User: The target is a type I restriction enzyme endonuclease domain-containing protein from Fannyhessea vaginae.

Target sequence: MNLMDLMNLANQMSHEEQRYVLEGFTSDEELSLYDMLFRDNLSKADIKKLKEVVVTLLQKIKNKISEFNHWTDKQQTKASIDNLIRDTLWTELPKCCDEDSISMCRQQIYGYVYTRYRAVA

Starting binder: MSKMDRLEARLKRLLAEYARLKAEYKRRFAGKKPFFADPSQRRFMKRITRVAAKILKTVVKIVKLQ

Predicted structure:
Amino acid sequence: MNLMDLMNLANQMSHEEQRYVLEGFTSDEELSLYDMLFRDNLSKADIKKLKEVVVTLLQKIKNKISEFNHWTDKQQTKASIDNLIRDTLWTELPKCCDEDSISMCRQQIYGYVYTRYRAVA
Amino acid sequence: MSKMDRLEARLKRLLAEYARLKAEYKRRFAGKKPFFADPSQRRFMKRITRVAAKILKTVVKIVKLQ
């Protein structure tokens, strides 16, 4: 395999795609949630659990948004998404995460979801 | 067969599998990608991602030998 063949492979996978692939995710969305939740003090078992929570949380968010038309237009539907994030983080994150950290992550994830999915019908 | 020859053969097989899986993905999930990937779509993408990870790891090994 020569350098040109390696460069052709790189053109088929963006740097962002390579990164989420190596972490075992299927999308940059999953990786983005993971990066917001990742902490240096997590054990290997906690990291494995965190990755499972990320996948589940994103699926729940997408399913909930699909129940609404233009979910960002009404305070009630926005609150439903925000509460889903809070409830999922509170019940499923490793116990080493404290209340202040969960609140900060909730705000970051909600902001990401708002920006990423505001135009989805 | 040298270690380089084995790695290059592995890489060729993995690239063929990756291309085959991507073509199957397009065929099975034709049209616009939905906002939601259903579980079967995510499971299939996971297969593709696992092959992609093996490709990247194999490329790293080849680069280290050169």

All structures and binding outcomes here are computed, not measured.

The first step combines L15F, M45R and T49V in the binder. L15 touches target L9, M45 target T26, and T49 target V21. Is the binder predicted to hold on more firmly?

Advisor: Yes, more firmly, and this becomes the parent. F15 reaches target N8, L9 and Q12, R45 hydrogen-bonds to T26 and its backbone, and V49 touches V21 and T26. Better packing and new hydrogen bonds may both help, but no substitution can be credited alone.

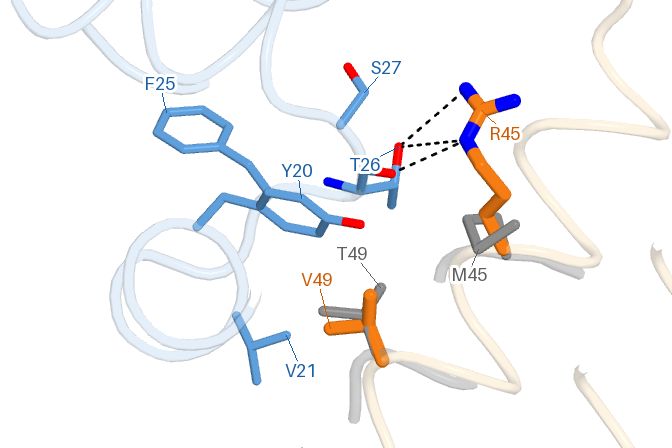
T49V and M45R near target V21 and T26, with old side chains gray, new ones orange and target residues blue. Each close-up shows one of several predicted models, with close polar atoms joined by dashes; the text goes by what most predictions agree on, which may be fewer bonds.

User: Loop residue A30 makes no lasting target contact. Is A30P predicted to be beneficial, detrimental or neutral?

Advisor: Strongly detrimental, with no reliable placement on the target. Contacts don't explain this; proline may distort the loop.

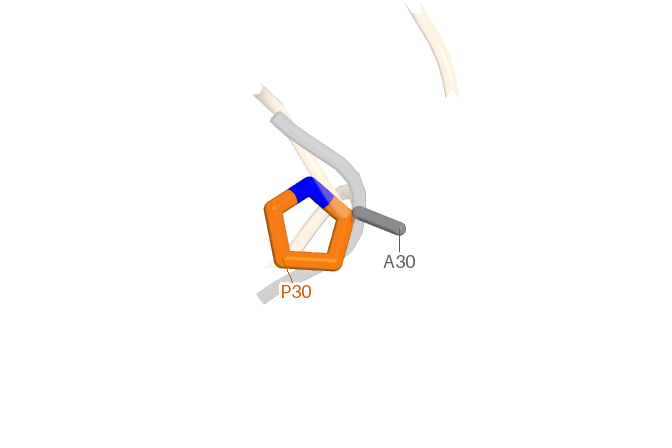
A30P, overlaid on the parent's pose.

User: Loop residue F35 rests against target K62, I65, Y117 and V120. Does F35Q enhance predicted binding?

Advisor: Yes, greatly, making it the new parent. Q35 has no stable contact, but binder F36, originally against target S66, now covers that patch, and binder K33 hydrogen-bonds to target N69. The loop seems to settle better with its neighboring phenylalanine on this largely hydrophobic surface.

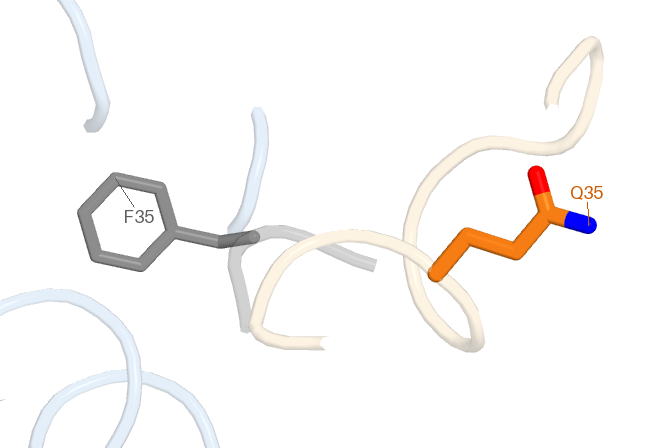
F35Q, with the old binder overlaid on the new pose.

User: R42, in the second helix, touches target T26 and V55 and forms a salt bridge with E30. How does R42V alter the modelled interaction?

Advisor: It is greatly diminished. V42 loses those contacts, probably because valine offers neither the reach nor the charge.

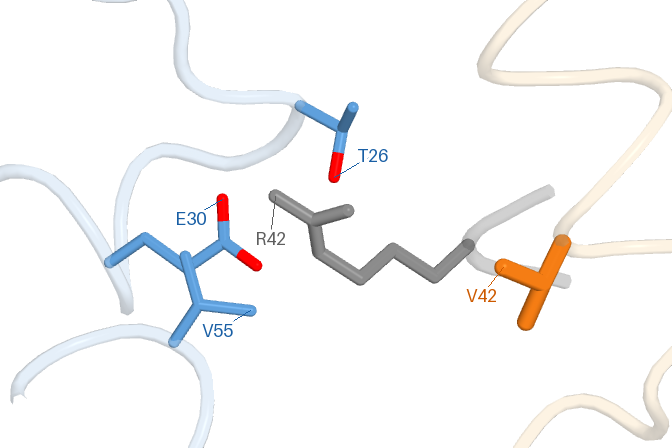
R42V near target T26, E30 and V55.

User: K22, in the first helix, pairs with target E17. With K22E, is a firmer hold expected?

Advisor: No, a weaker one. The salt bridge disappears and the binder shifts, plausibly because the two glutamates repel.

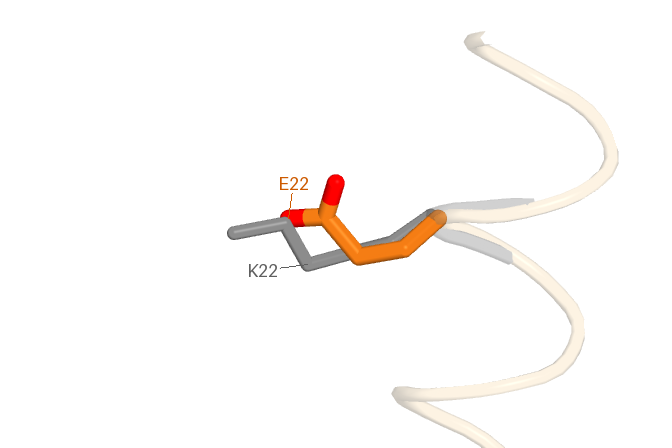
K22E, with the old binder overlaid on the new pose.

User: I62 lies against target L6. Which label fits the prediction for I62V?

Advisor: Detrimental. V62 meets target L3 and M7 instead, and binder E8 trades target M1 for L3. The smaller side chain may support the target's N-terminal region less well.

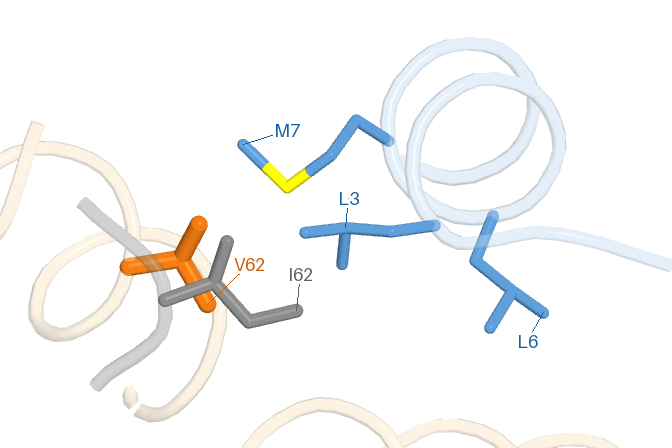
I62V near target L3, L6 and M7.

User: Y18 touches target M13 and hydrogen-bonds to E17. Does Y18R improve computed binding?

Advisor: No, it is about the same, so the parent stays. R18 still touches target M13, bonds to the Q12 backbone and forms a salt bridge with E17. Binder K22 loses its own bridge to E17, so the changes may cancel.

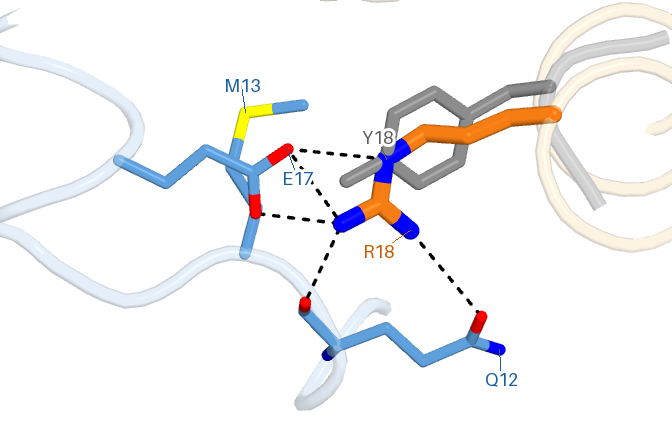
Y18R near target Q12, M13 and E17.

User: Loop residue A37 touches target K62, and its backbone hydrogen-bonds to Q59. What does A37P do to the predicted interaction?

Advisor: It weakens it sharply. P37 touches only target N63, and binder K33 lets go of target N69. Proline is rigid and lacks a backbone NH, either of which could upset the loop's fit.

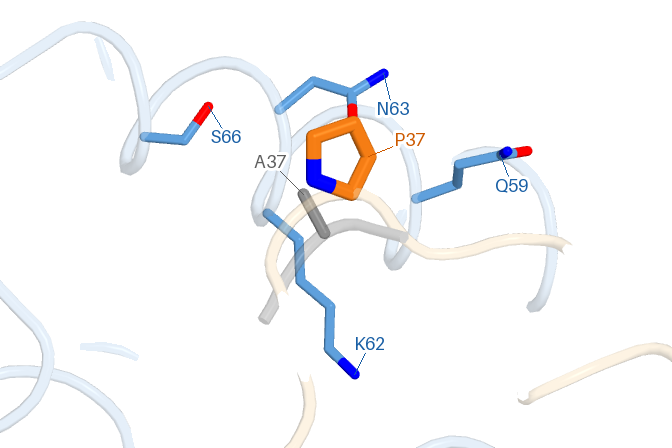
A37P near target Q59, K62 and N63.

User: R45 lies against target T26, bonding to it and its backbone, though near the positively charged target K62. Would R45Y be expected to grip more firmly?

Advisor: No, far less firmly, and no convincing complex emerges. A bulky ring probably cannot reproduce arginine's flexible hydrogen bonding.

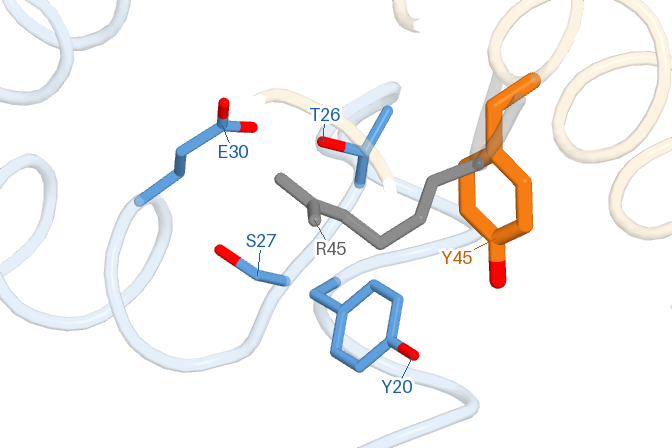
R45Y near target T26, S27 and E30.

User: Take K33M, A37L and R45K together. The old residues bond to target N69, Q59 and T26, respectively. Is the forecast beneficial, detrimental or neutral?

Advisor: Heavily detrimental. The binder shifts, and M33 and L37 make no lasting contacts. K45 still touches target T26 but keeps only the hydrogen bond to its backbone. Lost polar anchors may be responsible, though their shares are unknown.

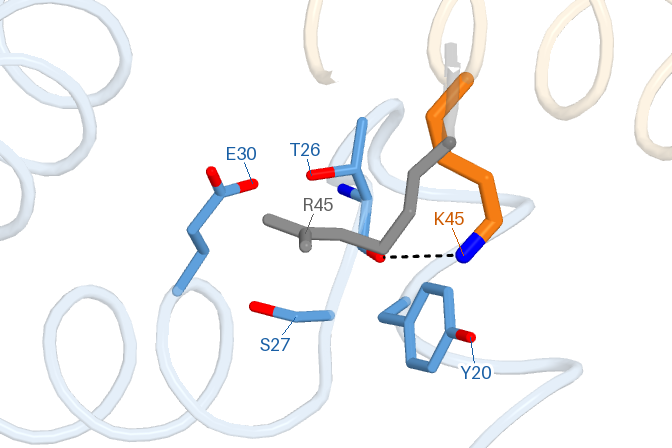
R45K near target T26, S27 and E30.

User: L11 grazes target L6, A37 meets target Q59 and K62, and A52 sits against target M13 and V21. Do L11M, A37V and A52Y enhance modelled binding?

Advisor: No, they greatly reduce it, leaving the binder's position uncertain. Tyrosine may be too large for alanine's space, but the other substitutions could contribute.

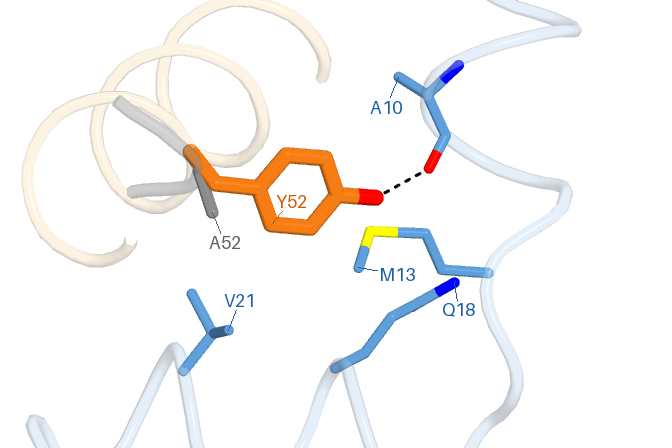
A52Y near target M13, Q18 and V21.

User: F15 touches target L9 and Q12, K33 bonds to target N69, and V49 touches target V21 and T26. How do F15S, K33E and V49P change the predicted interaction?

Advisor: It is much diminished, with no dependable pose. Losing a ring, reversing a charge and putting proline in a helix could each do harm.

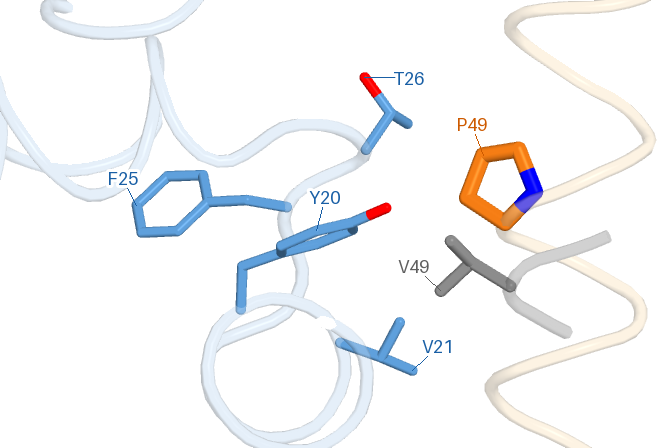
V49P near target V21 and T26.

User: K12 touches target M1, R42 pairs with target E30, and V49 contacts target V21 and T26. With K12R, R42L and V49N, is the computed hold firmer?

Advisor: No, far weaker, and the binder finds no clear position. Leucine cannot form the salt bridge, echoing R42V, and asparagine may suit the nonpolar contact poorly.

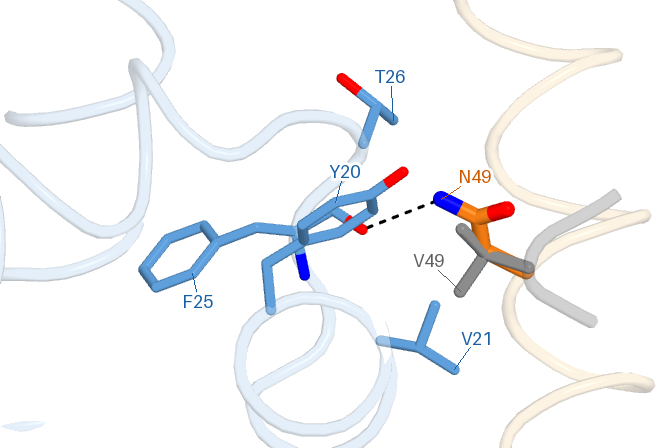
V49N near target V21 and T26.

User: In the first helix, K12 meets target M1, F15 target L9 and Q12, and K22 target E17. How would you label the prediction for K12E, F15S and K22P?

Advisor: Very detrimental, without a trustworthy complex. The set removes a ring and the lysine that pairs with target E17, and proline may bend the helix. These effects cannot be separated.

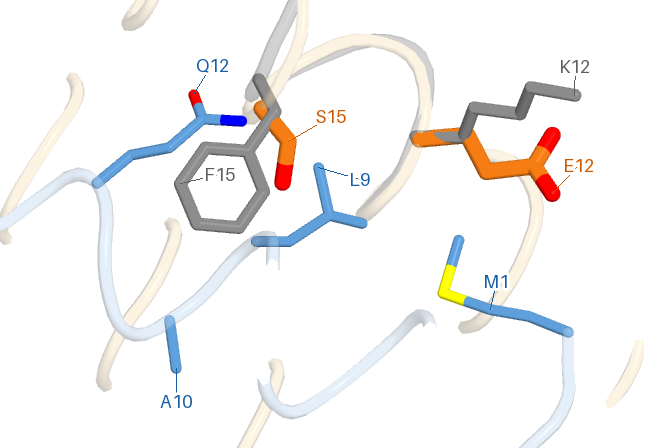
F15S and K12E, overlaid on the parent's pose, near target M1, L9 and Q12.

User: F15, V49 and I62 lie against target L9, V21 and L6, respectively. Do F15H, V49I and I62T enhance predicted binding?

Advisor: No, it falls steeply, and no pose is reliable. Histidine and threonine bring polarity to hydrophobic contacts, a possible cause, while isoleucine might crowd its site.

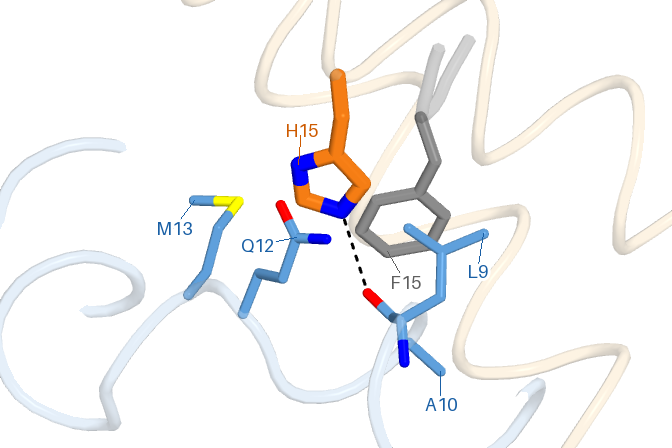
F15H near target L9, Q12 and M13.

User: A37 bonds to target Q59, R42 pairs with target E30, and A53 just brushes target V21. How do A37P, R42N and A53G alter the computed interaction?

Advisor: It is greatly diminished, with no credible placement. A37P is already unfavorable alone, asparagine lacks arginine's charge, and glycine may loosen the helix.

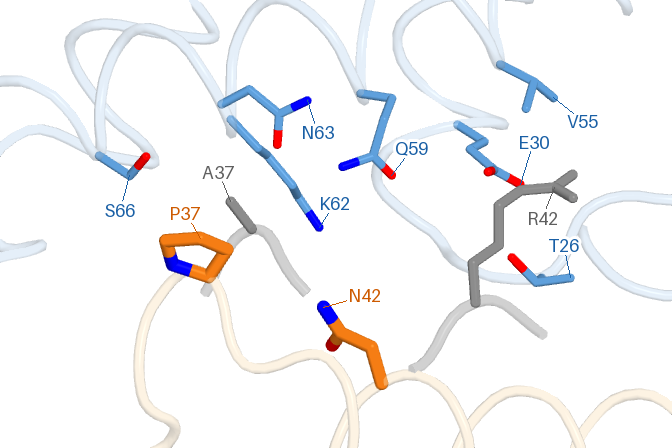
A37P and R42N near target E30, V55, Q59 and K62.

User: Which design comes out best, and what does this target want?

Advisor: The best carries L15F, M45R, T49V and F35Q, and is predicted to bind far better than the starting binder, with a confidently modelled interface.

Final binder: MSKMDRLEARLKRLFAEYARLKAEYKRRFAGKKPQFADPSQRRFRKRIVRVAAKILKTVVKIVKLQ

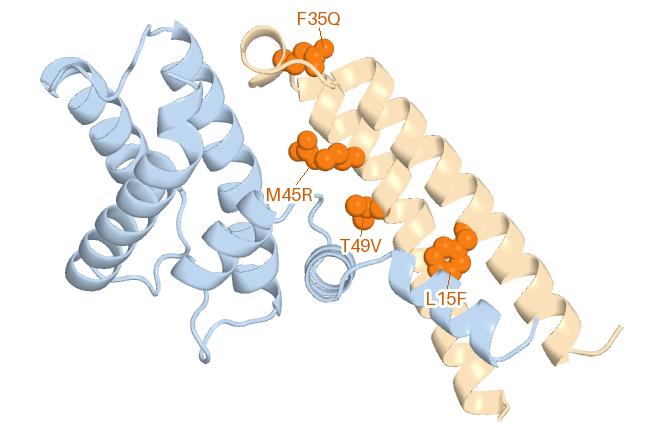
The final complex, with the target pale blue, the binder pale orange and changed side chains as orange spheres.

The predictions favor nonpolar binder residues along the target's N-terminal region: F15 on L9, I62 on L6, V49 on V21, and A52, I55 and L56 around M13. Even trimming I62 to valine is unfavorable, while the evidence for keeping F15, V49 and A52 comes only from combined substitutions.

They also favor long, positive side chains: binder R42 for target E30, R45 for target T26, and K22 for target E17. Binder position 18 accepts tyrosine or arginine.

In the binder's loop, they favor glutamine over phenylalanine at 35, with F36 covering target K62, I65, Y117 and V120, K33 reaching N69, and the A37 backbone bonding to Q59. They argue against proline at 30 or 37, an acid at 22, an uncharged residue at 42 and tyrosine at 45.